Q: The target is a bacterial 4-oxalocrotonate tautomerase domain-containing protein.

Target sequence: MPILDIEVVTRPGERLADGLAPALADALGEAFGAAPGRLWVRLRELPAERYAENGAGDERFHPVFVTVGEGTPPEGEALASRVARIAECVARITGRPADTVHVVLEPALRGRIAFGGKLST

Starting binder: NRERDLKRLKRFLFVLNEQAQSLVASGVSREEFERKFEGLYEGFYEFTPKSKKKVFKAKAEEIREAALEELQ

The two are predicted to dock like this:
Amino acid sequence: MPILDIEVVTRPGERLADGLAPALADALGEAFGAAPGRLWVRLRELPAERYAENGAGDERFHPVFVTVGEGTPPEGEALASRVARIAECVARITGRPADTVHVVLEPALRGRIAFGGKLST
Amino acid sequence: NRERDLKRLKRFLFVLNEQAQSLVASGVSREEFERKFEGLYEGFYEFTPKSKKKVFKAKAEEIREAALEELQ
Repeated sequence: MPILDIEVVTRPGERLADGLAPALADALGEAFGAAPGRLWVRLRELPAERYAENGAGDERFHPVFVTVGEGTPPEGEALASRVARIAECVARITGRPADTVHVVLEPALRGRIAFGGKLST
Repeated sequence: NRERDLKRLKRFLFVLNEQAQSLVASGVSREEFERKFEGLYEGFYEFTPKSKKKVFKAKAEEIREAALEELQ
């Protein structure tokens, strides 16, 4: 079961749309073929003042970071394809440029994540 | 499930409208609005259930026209 933490760096005065989190969950669920309730999204805003890249002058950046945890992630080409599909889906639904959507993959969570106090196997 | 499909349709239309209104508030040109809205529309359309795509398209057009009117 995928769990995605999506962090959007916002412009001054920008607020993400109400309902964006459930919209992302539905779109990503469709993209993954996940059964209802089997893909979770956490959505966070990060003001651009709290995001920086080393060596940048006064330039401001507004990337989107997606951290993905799942019990048994795919490998090889299937993983690369999944990453590309996640980035595309997130970019389209958030209205952000696809080349600014960055995906970070957690190690496999099988045996390392518990749901309601029940360890996964 | 028809209830889940309808909820997704309403959710997608709500978010699309909010994003369109945000573009209007930001003061983008008509040309820039049309380009950005088309990208948002296509994204939501792709993930709209097949049974709801016709309704989504019709309602998204209403959203587009209302936003363009406000942009002027």

A: Every structure and binding effect here is a computed prediction, not a measurement.

Q: What does L40→M do in the binder's second helix?

A: It ranks lower, so the starting design remains the incumbent. Leucine grazes target residues R92 through G95, while methionine settles against G95. Binder E42 gains a salt bridge to target R92, but binder K36 now lies near target R11, and repulsion between those positive charges may outweigh the gains.

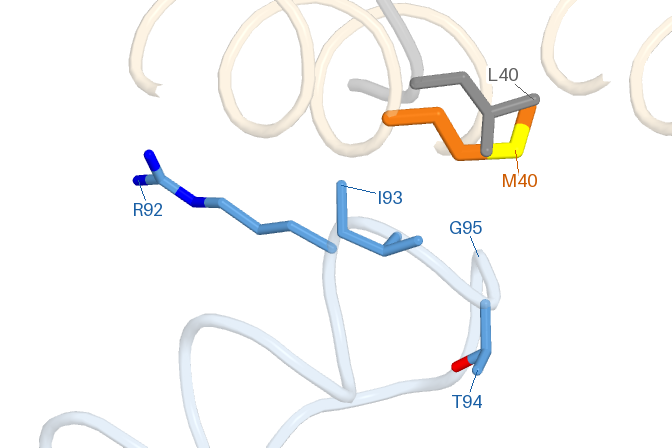
L40→M beside target R92 to G95, with the old side chain gray, the new one orange and target residues blue. Dashes in these pictures mark polar contacts in a single prediction; the discussion ignores those that don't recur across predictions.

Q: And G43→Y, on the same helix?

A: Predicted affinity falls sharply. Glycine lightly touches target R92 and I93, and with tyrosine the binder cannot be placed reliably. There is probably too little room for a ring.

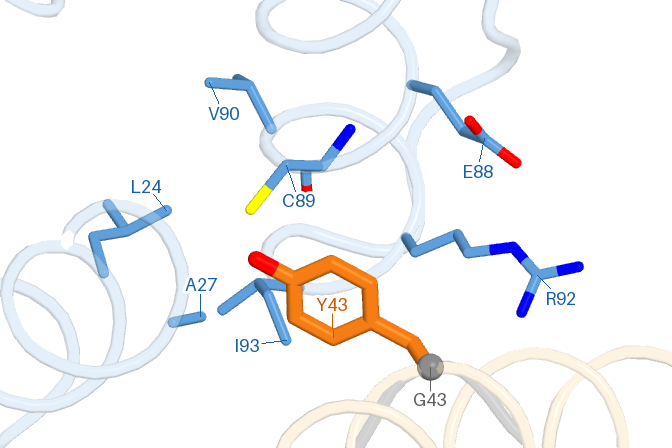
G43→Y laid onto the earlier design's pose, near target C89, R92 and I93.

Q: What about Q19→I, in the first helix?

A: This candidate ranks far lower. Glutamine hydrogen-bonds to the backbone of target I93, which an isoleucine side chain cannot do, and the modelled binding arrangement becomes uncertain. The lost bond may be part of the cause.

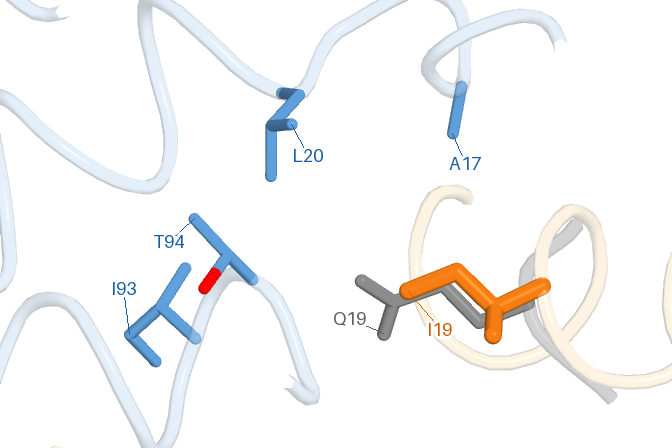
Q19→I with target A17, L20, I93 and T94.

Q: How does F14→W fare on that helix?

A: Predicted affinity falls. Phenylalanine rests against target D18, whereas tryptophan hydrogen-bonds to its backbone. The bond apparently does not make up for the smaller ring's fit.

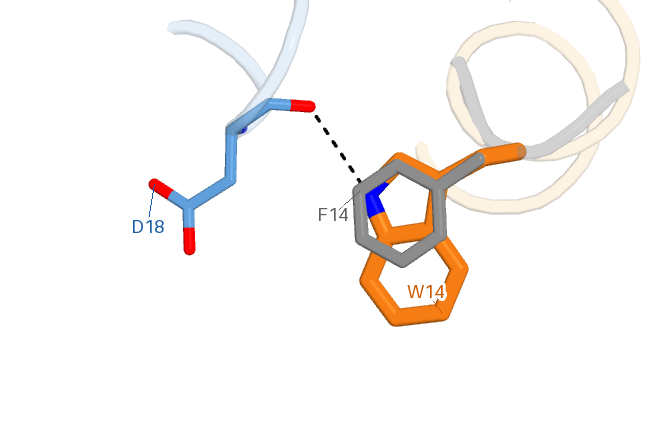
F14→W next to target D18.

Q: One turn along, what comes of E18→A?

A: It ranks higher and becomes the incumbent. Glutamate lies against target A17, which alanine hardly reaches, so contacts do not explain the gain. Removing a negative charge in the neighborhood of target D18 might help.

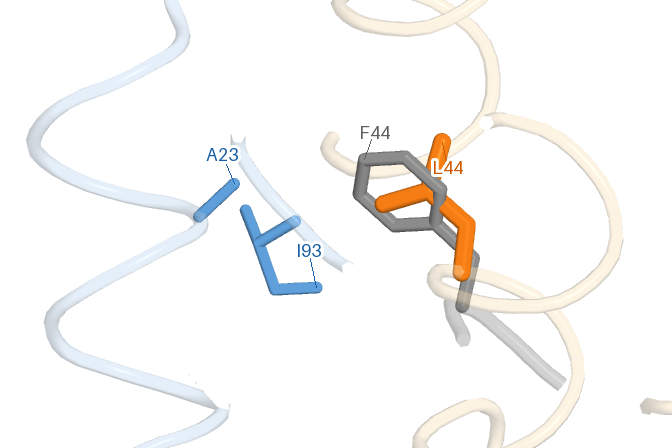
Q: Before moving on, can we step back to F44→L, the second-helix candidate that comes between F14→W and E18→A?

A: It ranks far below the starting design, the incumbent at that point. Phenylalanine presses against target I93, while leucine yields no dependable complex. That hydrophobic contact seems to need the ring's broader surface.

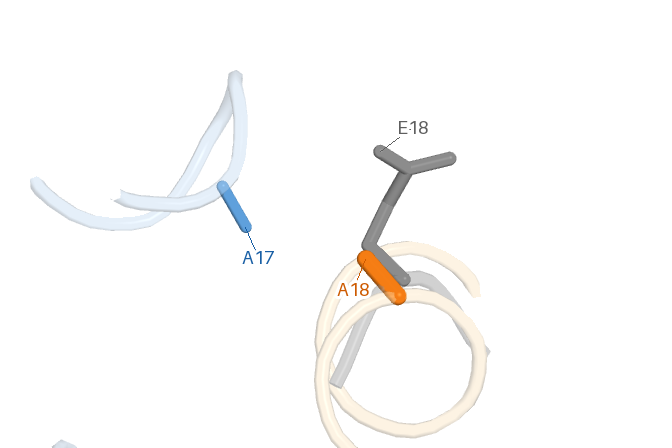
The preceding close-up shows F44→L with target A23 and I93, and this one shows E18→A beside target A17.

Q: With E18→A in place, what does K36→R do in the second helix?

A: The ranking is about the same, and lysine stays. Neither side chain holds a consistent contact with the target, so exchanging one positive residue for another probably alters little.

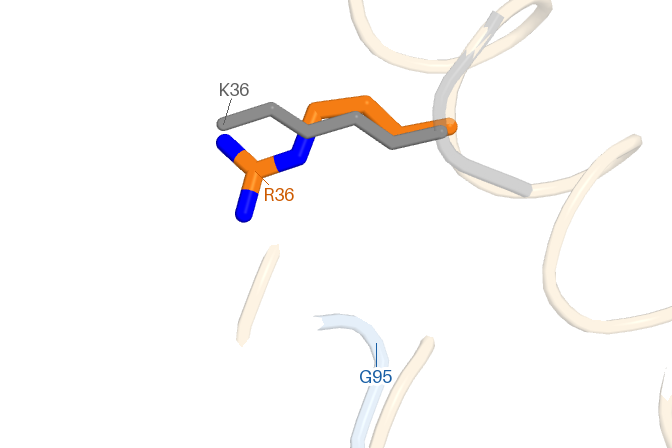
K36→R shown with target G95.

Q: And R4→H, near the start of the first helix?

A: Predicted affinity falls. Arginine lies against target P36, which histidine only brushes, and binder F47 loses its contact with target A31. Arginine's reach appears useful here.

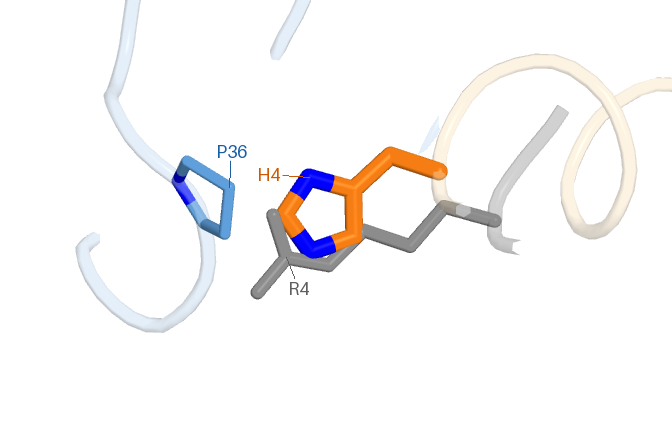
R4→H beside target P36.

Q: What happens with L40→M on the current incumbent?

A: This time it ranks higher, and it is carried forward with E18→A. Both leucine and methionine now sit against target G95, so the differences lie elsewhere. Binder R8 adds a salt bridge to target D26 and packing against E30, while binder F12 loses contact with target A27. A small shift in seating may be responsible, and the same mutation evidently can go either way in different backgrounds.

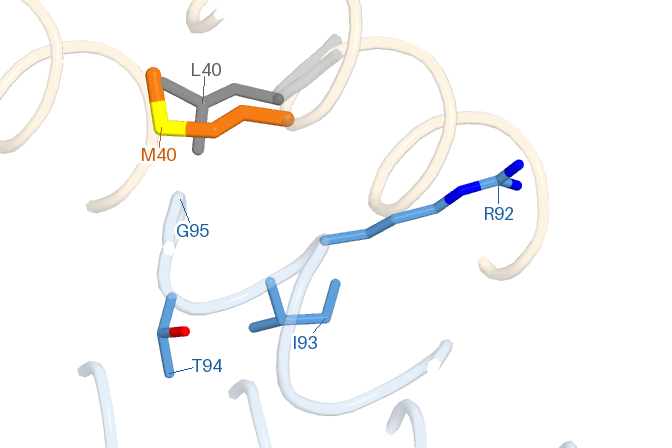
L40→M in the binder carrying E18→A, with target R92 to G95.

Q: What does R8→I do in the first helix?

A: Predicted affinity falls steeply. Arginine lies against target D26 and E30 and forms salt bridges with both, while isoleucine keeps only the packing against D26. Binder F12 regains target A27, but binder E46 approaches the like-charged target E88. Losing the positive partner for the acidic patch is the likely main cost.

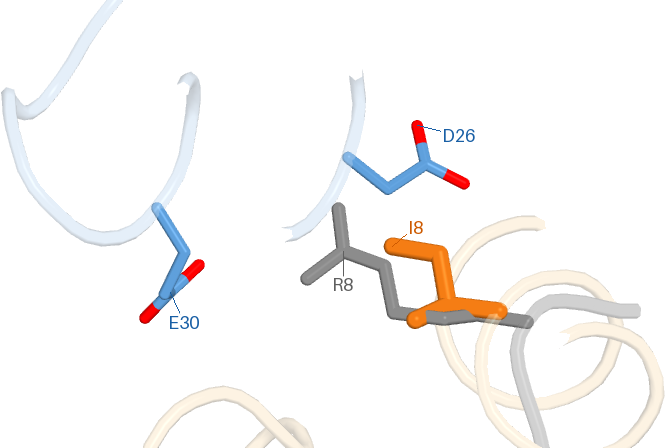
R8→I opposite target D26 and E30.

Q: How about Q19→N?

A: The candidate ranks far lower. Asparagine retains the hydrogen bond to the backbone of target I93, so the contacts do not explain the drop. Together with the isoleucine result, this suggests that glutamine's length matters as well as its amide.

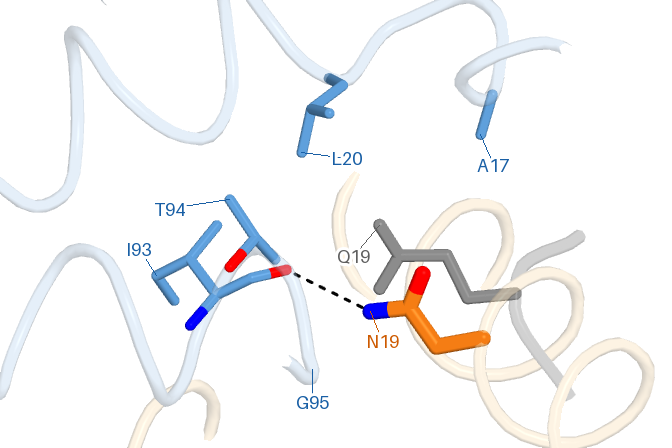
Q19→N among target A17, L20 and I93 to G95.

Q: What follows from R11→D in the binder's first helix?

A: Predicted affinity falls a long way. Arginine covers target P22 and A23 and forms a salt bridge with D26, while aspartate leaves the binder without a convincing placement. It is probably too short and polar for that surface, and target D26 may repel it.

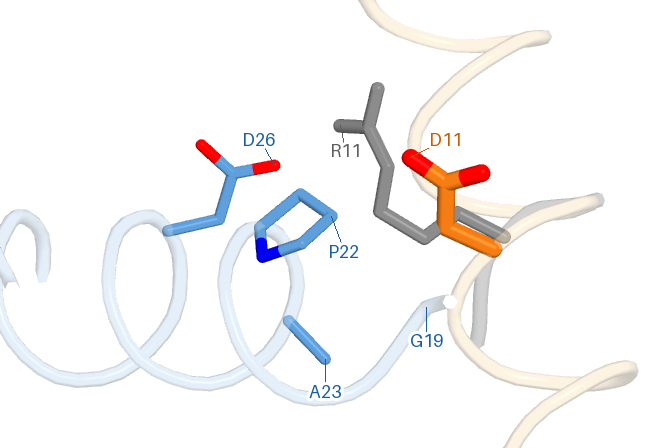
R11→D facing target G19, P22, A23 and D26.

Q: And R11→S?

A: It also ranks far lower, so arginine stays. Serine merely skims target G19, giving up both the packing and the salt bridge. Since serine is neutral, repulsion alone cannot account for the losses at this position.

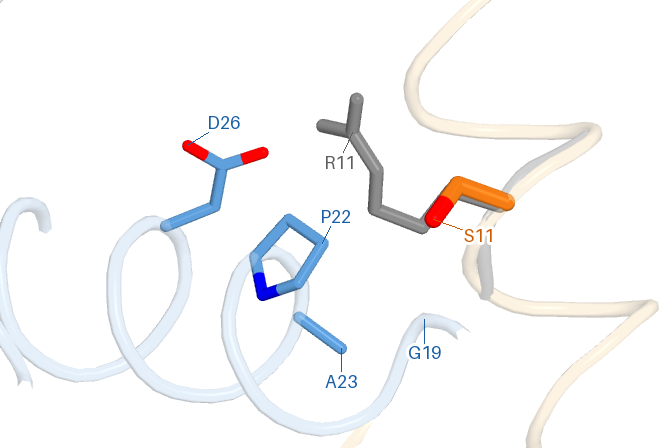
R11→S with target G19, P22, A23 and D26.

Q: In the second helix, what does G39→F do?

A: Predicted affinity rises, making this the new incumbent. Glycine scarcely meets target R92, whereas phenylalanine lies against A91 and R92, with a backbone hydrogen bond to R92. Binder F12 recovers target A27, although binder R8 gives up its salt bridge to target D26 and its packing against E30. The ring seems to cover previously unused surface.

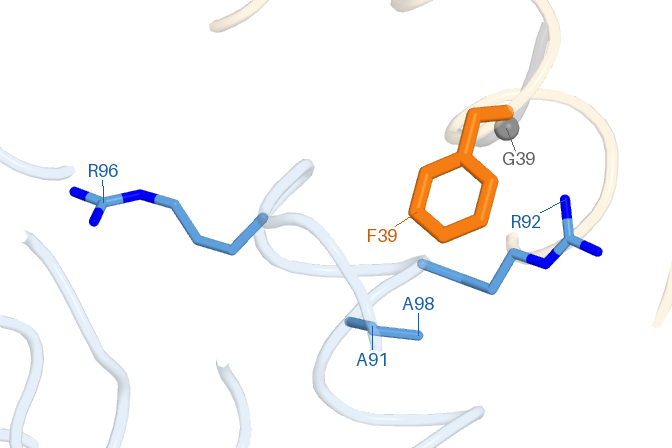
G39→F with target A91, R92, R96 and A98.

Q: How does R11→V compare?

A: It ranks about level with the incumbent, which keeps arginine. Valine loses the salt bridge to target D26 but fits against G19, P22 and A23. Set beside serine and aspartate, this suggests that nonpolar packing matters more here than positive charge, though those candidates lack G39→F.

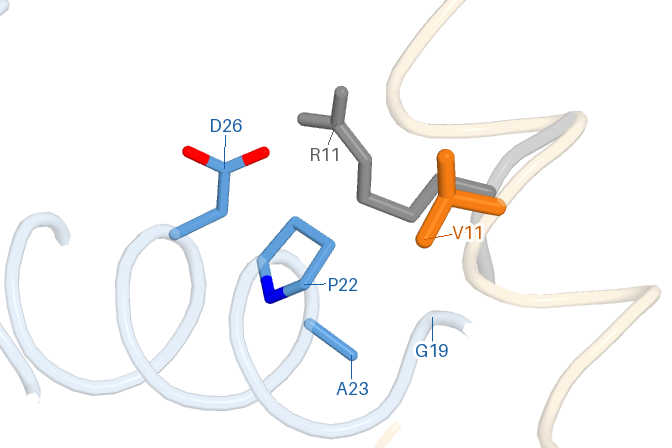
R11→V beside target G19, P22, A23 and D26.

Q: What about E42→D in the second helix?

A: Predicted affinity is essentially unchanged, and glutamate stays. Either acid forms a salt bridge with target R92, whose flexible side chain can presumably accommodate both lengths.

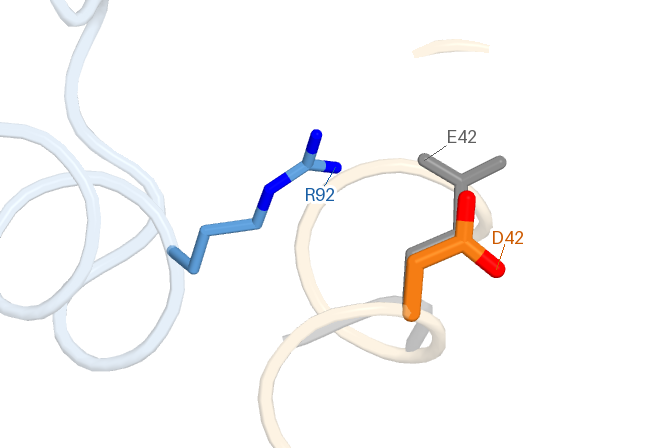
E42→D next to target R92.

Q: Which design ranks highest overall?

A: The one carrying E18→A, G39→F and L40→M. It ranks far higher than the start, and its interface is predicted with confidence.

Its sequence: NRERDLKRLKRFLFVLNAQAQSLVASGVSREEFERKFEFMYEGFYEFTPKSKKKVFKAKAEEIREAALEELQ

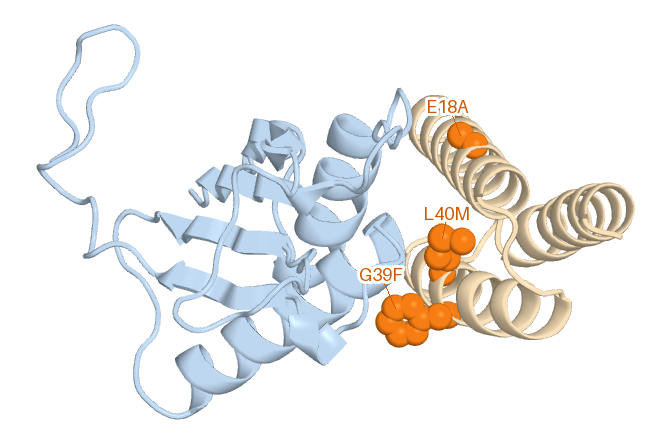
The whole final complex, with the target pale blue, the binder pale orange and the side chains changed by E18→A, G39→F and L40→M as orange spheres.

Q: What does this target want from a binder?

A: On the binder's first helix, the predictions favor a long R4 against target P36, a positive R8 beside target D26 and E30, and F14 against target D18. Position 11 needs a side chain that covers target P22 and A23, as arginine and valine do. Glutamine is preferred at 19 for reaching the backbone of target I93, and alanine is preferred to glutamate at 18.

On the second helix, they favor F39 against target A91 and R92, F44 against target I93 and, once E18→A is present, M40 against target G95. Either acid at 42 pairs with target R92. Binder F12, V15 and F47 add hydrophobic contacts, though no mutation tests them.

The predictions argue most strongly against tyrosine in the apparently tight space at 43, leucine at 44, isoleucine at 8, short polar residues at 11, and isoleucine or asparagine at 19.